Nanobody substitutions against a HigA family antidote protein

A tyrosine stands on one of the target's helices, offering both a flat aromatic face and a hydroxyl that can hydrogen bond. The target is an addiction module antidote protein of the HigA family from the Terrabacteria group, possibly just one domain of it, and the binder is a nanobody. All structures and binding effects here are computed, and only experiments could confirm them.

Target sequence: MNIMANIRRFHPGMYIKETLEAMEMTAREFSARTGIYERTLSAIINGNEDITFDIAYKLSLYFYNSVNYWTNLQNQYNLYTYEIESEKEL

Starting nanobody: QVQLVESGGGLVQPGGSLRLSCVDSRSLFIFGIRNWYRQAPGKERELVAALFGLRNTDYADSVKGRFTISRDNAKNTVYLQMRDLKPEDTAVYYCNLVFLVGPEESPWGQGTQVTVSS

Structure prediction before any mutation:
Amino acid sequence: MNIMANIRRFHPGMYIKETLEAMEMTAREFSARTGIYERTLSAIINGNEDITFDIAYKLSLYFYNSVNYWTNLQNQYNLYTYEIESEKEL
Amino acid sequence: QVQLVESGGGLVQPGGSLRLSCVDSRSLFIFGIRNWYRQAPGKERELVAALFGLRNTDYADSVKGRFTISRDNAKNTVYLQMRDLKPEDTAVYYCNLVFLVGPEESPWGQGTQVTVSS
Repeated sequence: MNIMANIRRFHPGMYIKETLEAMEMTAREFSARTGIYERTLSAIINGNEDITFDIAYKLSLYFYNSVNYWTNLQNQYNLYTYEIESEKEL
Repeated sequence: QVQLVESGGGLVQPGGSLRLSCVDSRSLFIFGIRNWYRQAPGKERELVAALFGLRNTDYADSVKGRFTISRDNAKNTVYLQMRDLKPEDTAVYYCNLVFLVGPEESPWGQGTQVTVSS
């Protein structure tokens, strides 16, 4: 079992979605608290949009973590996606 | 500072069941992977189960179908439900938290002993 390889297969939006579920917070509520537009938040949660620097900053203020935490999560997912596409070409 | 405390071990006969608990002292809870490891005497610590967020799990082949990792968000607790226990499951069981990126991980706790013998 390779735990680090498994981390990267999930878009960071999945962790956000499950965090909101655990906190029993709606996307509308989270949008109001963070300043992330509800449409943008929905796209990130569904894996249809990357976490940009602006979004990472807003998340970092809410969760008391670094901007780099969020941008690194997104980069690792993007790298995983690239690696999967490369394996299909072999 | 994260402090994880394991409990629920004991002596059990082959085929028996135990549920291990891992209590996380922090109030905010999602950002990392909760793991169960085990270490038998004279062997290296091995990863047994991993929980990524709330629902995504992975297991060592030796325990698939017998062990289930889960969590209770209200109690900040992660469980390892062990069924159909075998003598080779005898070990000290540890939980930890691993951040998704970078080298940070929780300190190891004391562990909880599981002994499977007739």

Numbering runs sequentially along each chain, with no antibody scheme applied. The starting design, which has no reliable modelled pose on the target, serves as the initial running best.

1. This step changes the binder's Leu54 to His in CDR2, where the leucine has no dependable contacts. In the prediction, the substitution appears to compromise binding, so Leu54 stays. The histidine variant also lacks a trustworthy pose, so contacts cannot explain the drop.

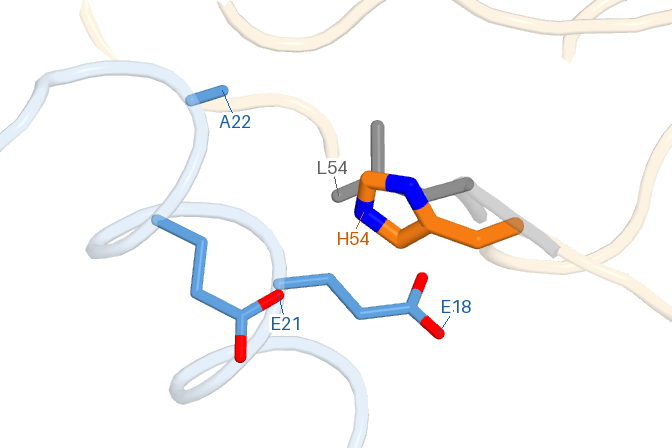
Leu54 to His near target Glu18, Glu21 and Ala22, with the old side chain gray, the new one orange and target residues blue. These views use one predicted model apiece and draw its polar contacts as dashes; some don't hold up in repeat predictions, and the text doesn't count them.

2. The same unplaced binder residue, Leu54, goes to Phe. Swap it in and the binder is predicted to bind much like the running best, which is retained. A larger hydrophobic side chain leaves the pose just as uncertain.

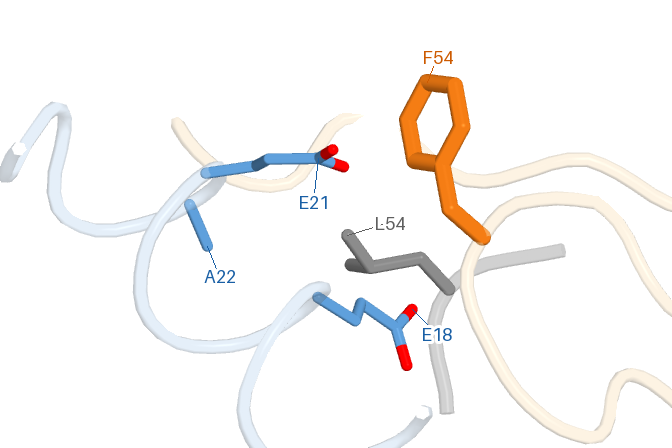
Leu54 to Phe, with target Glu18, Glu21 and Ala22.

3. In CDR1, the binder's Phe31, with no established partner, goes to Val. Basically, this pushes predicted binding nowhere, and it is not adopted. Trading the ring for a small branched side chain yields no convincing pose.

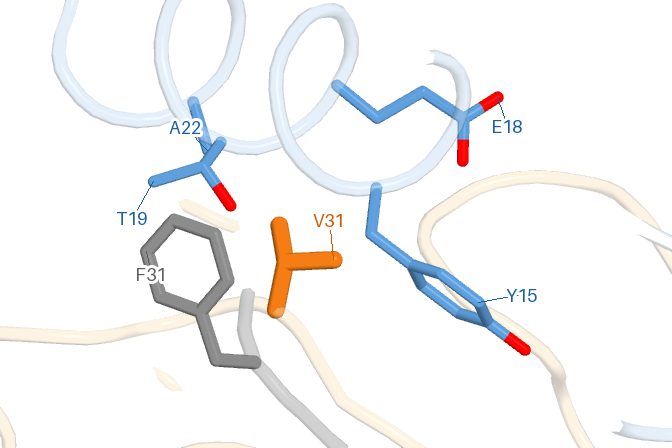
Phe31 to Val, with the old binder overlaid on the new pose beside target Tyr15, Glu18, Thr19 and Ala22.

4. Two binder substitutions come together, Phe29 to Leu in CDR1 and Leu54 to Lys in CDR2, and neither old residue has reliable contacts. This variant is a drop, as it is expected to bind worse. With the pose still unresolved, neither the lost ring nor the added charge can be singled out.

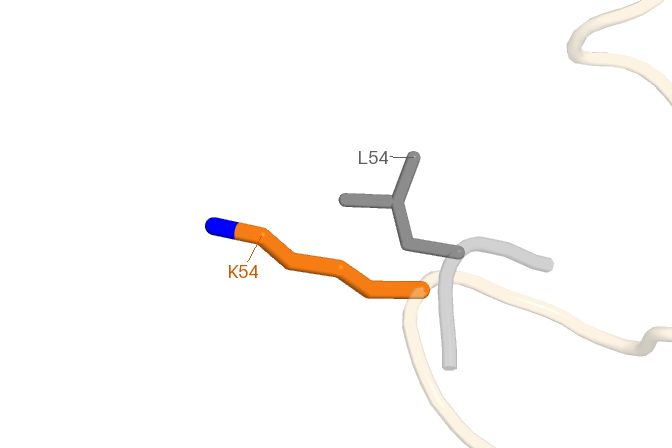
Leu54 to Lys, with the old binder overlaid on the new pose and no target residue close enough to draw.

5. The binder's Gly53 in CDR2, also without known contacts, goes to Leu. If this is made, predicted binding is likely to be poorer, so glycine stays. There is no firm pose to interpret, though glycine permits backbone angles that leucine does not, and the loop may need them.

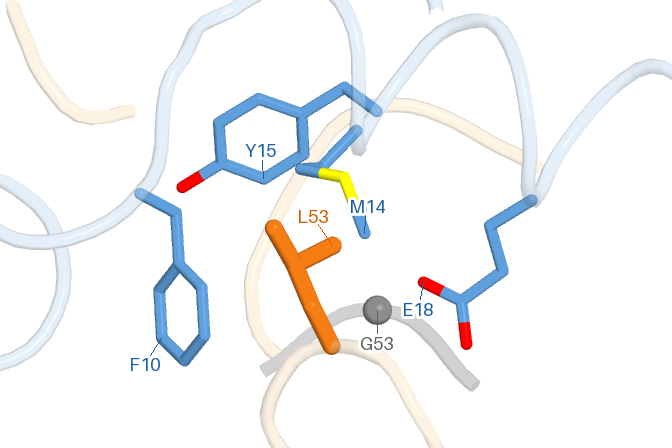
Gly53 to Leu, with target Phe10, Met14, Tyr15 and Glu18.

6. In CDR3, the binder's Leu100 goes to Pro, again with no dependable contacts beforehand. The substitution appears neutral in the model and is left behind. The pose remains uncertain, so this says little about what the position needs in a docked binder.

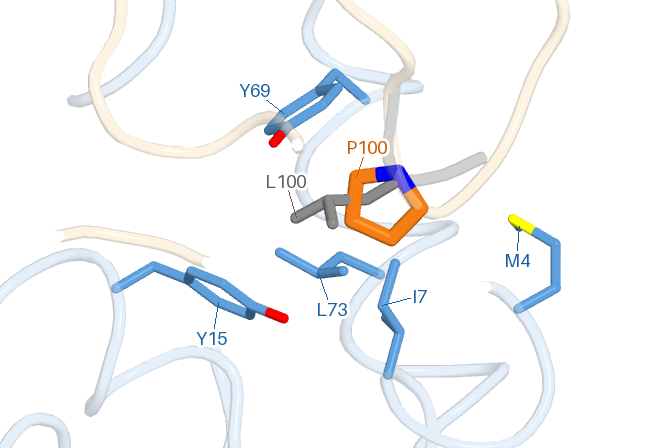
Leu100 to Pro, with target Met4, Ile7, Tyr15, Tyr69 and Leu73.

7. The binder's Phe52 in CDR2, which has no assignable partner, goes to Ile. Swap it in and the nanobody ends up a stronger predicted binder, becoming the running best. A credible pose now emerges, with Ile52 against the target's Asn6, Phe10 and Tyr15. A compact branched side chain probably fits beside those two aromatic rings more easily than a third ring does.

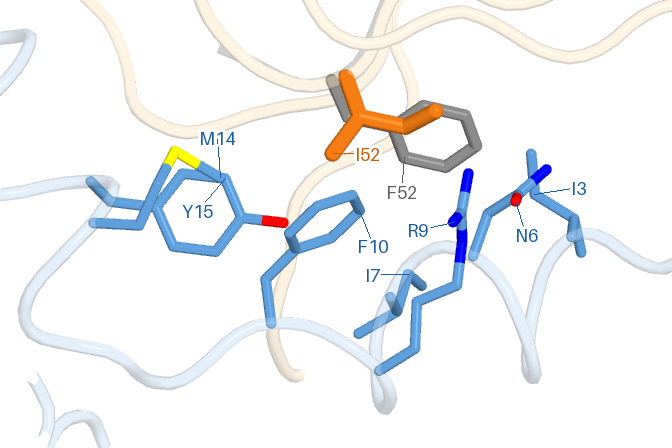
Phe52 to Ile, with target residues including Asn6, Ile7, Phe10 and Tyr15.

8. The binder's Asn56 in CDR2, resting against the target's Phe10, goes to Val. Basically, this pushes computed binding sharply downward, and Asn56 stays. The pose becomes unreliable again. Valine might seem a natural partner for a phenyl ring, but asparagine's polar amide or backbone preferences may help shape the loop.

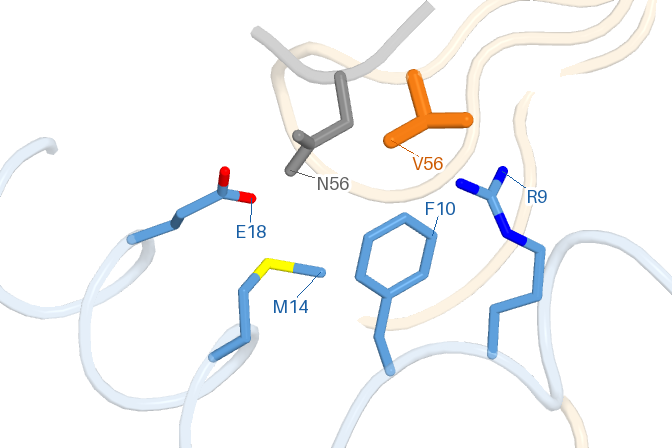
Asn56 to Val, with target Arg9, Phe10, Met14 and Glu18.

9. The binder's Phe31, now contacting the target's Tyr15, Thr19, Phe63 and Trp70, goes to Ile. This variant is a keeper, predicted to bind far better, and it becomes the running best. The pose shifts, putting Ile31 against target Glu18, Thr19 and Ala22 with a backbone hydrogen bond to Thr19. The binder's Ile30 picks up target Phe63, Tyr69 and Trp70, while some contacts with target Met1 and Asn6 go. Removing the ring seems to let the two isoleucines divide the helix surface and the aromatic cluster between them. Valine gave no gain in step 3, but that binder still had Phe52 and no settled pose.

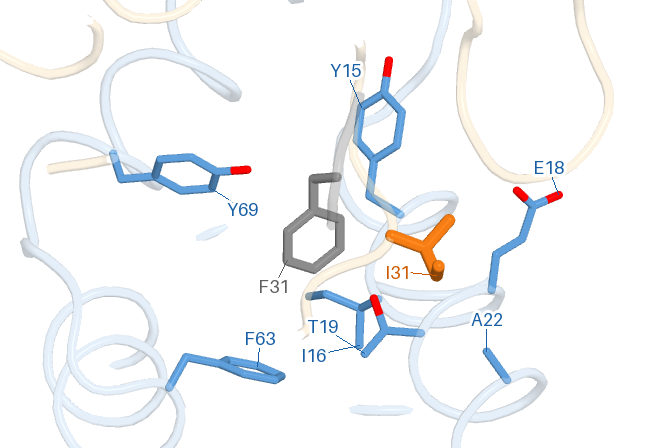
Phe31 to Ile, with target residues including Tyr15, Glu18, Thr19, Ala22, Phe63 and Tyr69.

10. This step pairs the binder's Phe29 to Pro with Leu100 to Gly. Phe29 lies on the target's Ala22 and Met23, and Leu100 on its Ile7, Leu73 and Gln76. If both are made, modelled binding is likely to be poorer, so neither is kept. Pro29 only grazes target Thr19, Gly100 holds no lasting contact, and other binder residues lose target Met4, Asn6 and Ile7. Less hydrophobic burial is a plausible cause, though the share of each substitution is unknown.

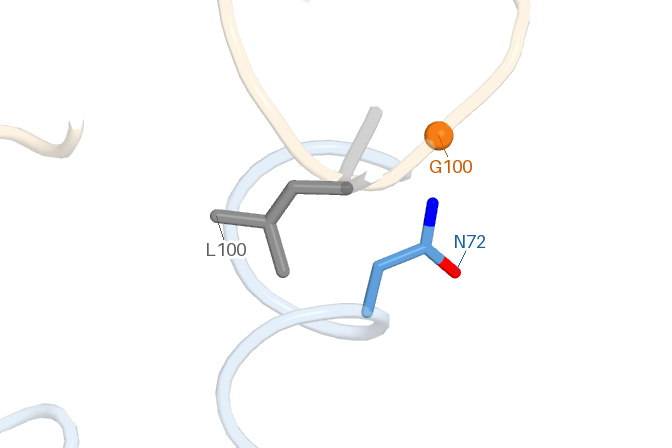
Leu100 to Gly, with the old binder overlaid on the new pose beside target Asn72.

11. The binder's Ile31 goes to His and its Ile52 to Trp. Ile31 touches target Glu18, Thr19 and Ala22 and hydrogen bonds to Thr19 through its backbone, while Ile52 meets target Asn6, Ile7, Phe10 and Tyr15. By the calculation, the pair appears to compromise binding severely, and both isoleucines stay. No dependable pose survives. Rings may crowd these positions, in line with steps 7 and 9, but either substitution could be responsible.

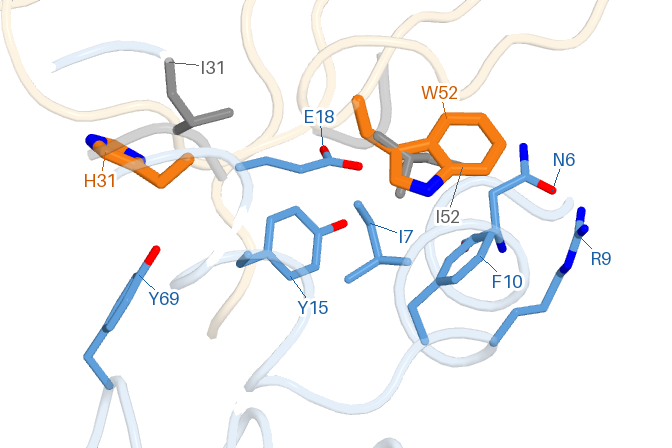
Ile52 to Trp and Ile31 to His, with target residues including Asn6, Phe10, Tyr15 and Glu18.

12. The binder's Asp58 in CDR2, which touches the target's Ile3 and hydrogen bonds to its Asn6, goes to Ser. Swap it in and the binder ends up stronger in the prediction, so Ser58 joins the running best. Serine keeps both interactions and also nestles against Asn6. A small neutral hydroxyl probably supplies the hydrogen bond without the cost of partly burying a charge. CDR3 also rearranges, with the backbone hydrogen bond to target Asn72 passing from Val101 to Leu100, so the gain may not be purely local.

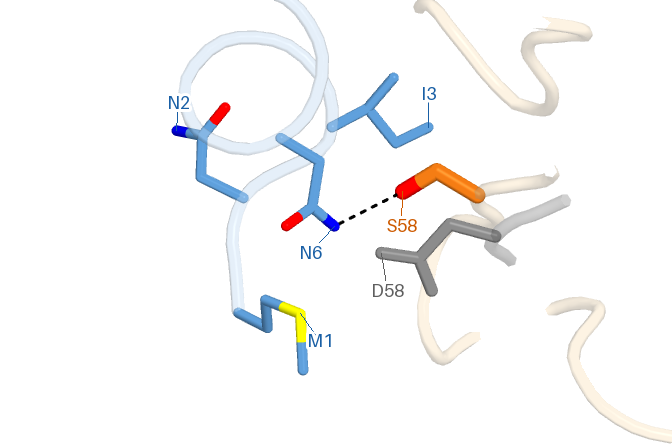
Asp58 to Ser, with target Met1, Asn2, Ile3 and Asn6.

13. The binder's Ile33 in CDR1, seated against the target's Ile7 and Tyr15, goes to Asn. Basically, this pushes predicted binding downward, and Ile33 stays. Asn33 touches Tyr15 and hydrogen bonds to it, but loses Ile7. The pose shifts, taking the binder's Ile31 away from target Glu18 and Ala22 and breaking its hydrogen bond to Thr19. The new polar contacts, including one from the Ile31 backbone to target Tyr69, apparently do not repay the lost packing.

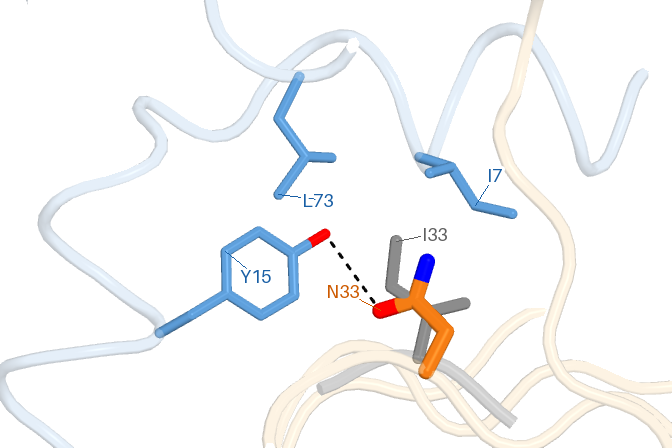
Ile33 to Asn, with target Ile7, Tyr15 and Leu73.

14. The binder's Ile31, lying along target Glu18, Thr19 and Ala22 with its backbone bonded to Thr19, goes to Tyr. This variant is a drop, expected to bind far worse. Tyr31 finds no steady partner, and contacts vanish as far away as the binder's Leu47 and Ser58. The ring is probably too bulky for this spot on the helix, which agrees with the results for Phe and His.

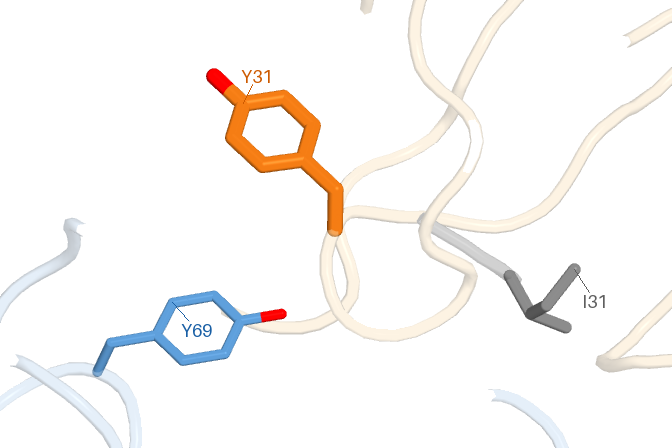
Ile31 to Tyr, with the old binder overlaid on the new pose beside target Tyr69.

15. In CDR1, the binder's Phe29 goes to Met and Gly32 to Asp. Phe29 covers target Ala22 and Met23, while Gly32 only brushes target Tyr15 and Tyr69. If both are made, computed binding is likely to be better, and the pair enters the running best. Met29 retains only Ala22, and the binder's Leu28 loses target Tyr64, but Asp32 leans on Tyr69 and hydrogen bonds to it. A carboxylate suits a tyrosine hydroxyl, which could explain the gain, though neither substitution is tested alone.

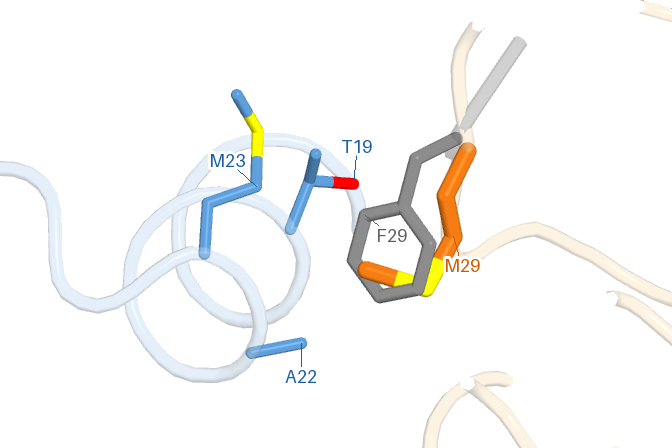
Phe29 to Met, with target Thr19, Ala22 and Met23.

16. In CDR2, the binder's Leu54 goes to Phe and Asn56 to Gly. Leu54 contacts target Glu18 and Glu21, with a backbone hydrogen bond to Glu18, and Asn56 sits on target Phe10. In the model, the pair appears to compromise binding heavily and is discarded. The pose is no longer reliable. Step 8 makes losing Asn56 a suspect, but Phe54 was neutral only in a binder without a firm pose, so it cannot be cleared.

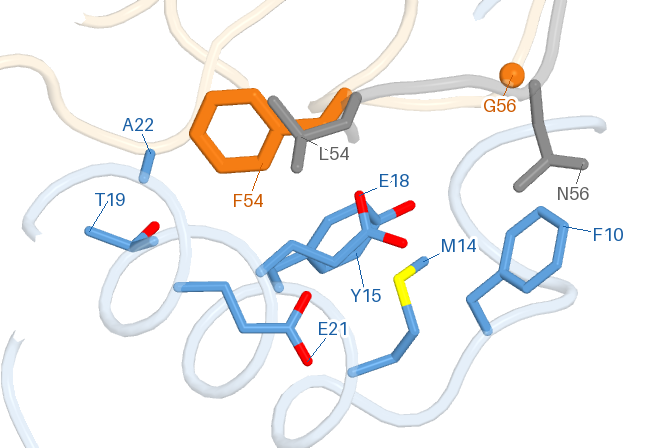
Leu54 to Phe and Asn56 to Gly, with target residues including Phe10, Glu18 and Glu21.

17. The binder's Glu105 in CDR3, hydrogen bonded to the target's Ser66, goes to Thr. Swap it in and the nanobody ends up a much weaker predicted binder, so Glu105 stays. Thr105 makes no lasting contact. The binder's Phe99 leaves target Met4 and Ile7 for Tyr69, and Ile52 loses target Asn6. Threonine is probably too short to reach Ser66, a link that may hold CDR3 in position.

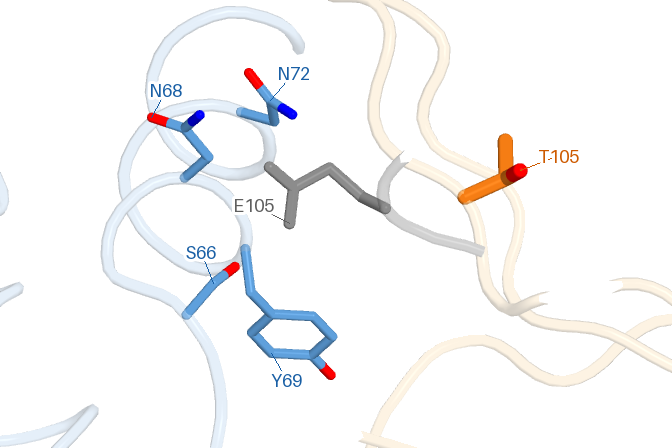
Glu105 to Thr, with target Ser66, Asn68, Tyr69 and Asn72.

18. The binder's Asn56, still against the target's Phe10, goes to Lys. Basically, this pushes modelled binding steeply downward, and it is not kept. Lys56 still touches Phe10 and the binder's Val101 gains target Asn72, but Asp32 loses its packing on target Tyr69 and Glu105 its hydrogen bond to target Ser66. The local contact does not explain the drop. As with Val and Gly, losing asparagine may disturb the loop and how the whole binder sits.

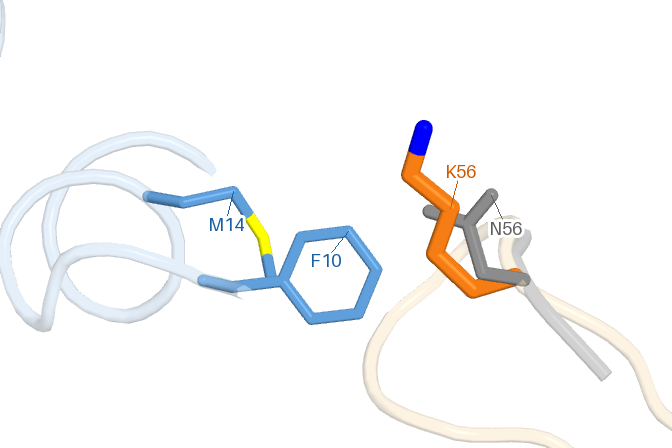
Asn56 to Lys, with target Phe10 and Met14.

The best design overall comes from step 15 and carries Phe29 to Met, Phe31 to Ile, Gly32 to Asp, Phe52 to Ile and Asp58 to Ser. It has a confidently modelled interface and is predicted to bind far better than the start.

Final nanobody: QVQLVESGGGLVQPGGSLRLSCVDSRSLMIIDIRNWYRQAPGKERELVAALIGLRNTSYADSVKGRFTISRDNAKNTVYLQMRDLKPEDTAVYYCNLVFLVGPEESPWGQGTQVTVSS

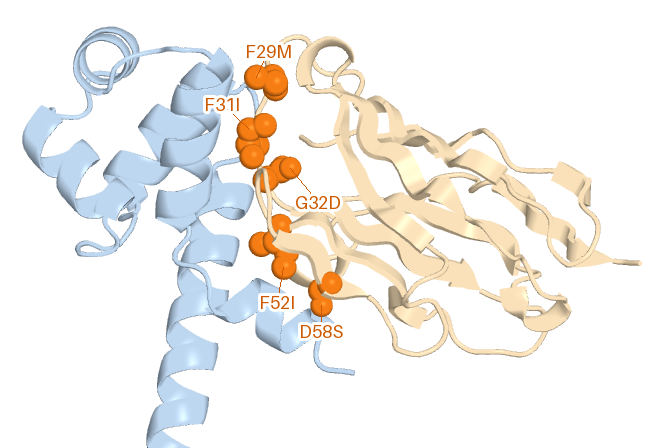
The whole final complex, with the target pale blue, the binder pale orange and side chains that differ from the start as orange spheres.

For this target, the predictions favor compact aliphatic side chains on a largely helical surface rich in aromatics. The clearest cases are the binder's Ile52 against target Phe10 and Tyr15, Ile31 along target Glu18, Thr19 and Ala22, and Ile33 between target Ile7 and Tyr15. The binder's Ile30 covers target Phe63, Tyr69 and Trp70, while Phe99 and Leu100 extend the packing to target Met4, Ile7, Leu73 and Gln76, though their individual worth is not isolated.

Around that core, the models favor well-placed polar groups: a small neutral Ser58 for target Asn6, a long Glu105 for target Ser66, and Asn56 beside target Phe10. Asp32, introduced together with Met29, hydrogen bonds to target Tyr69. The binder's Arg55 forms salt bridges with target Glu18 and Glu21, but is never varied.

The predictions argue against rings at binder positions 31 and 52, a polar replacement for Ile33, shortening Glu105 to threonine, and replacing Asn56, even with a residue that keeps the same contact.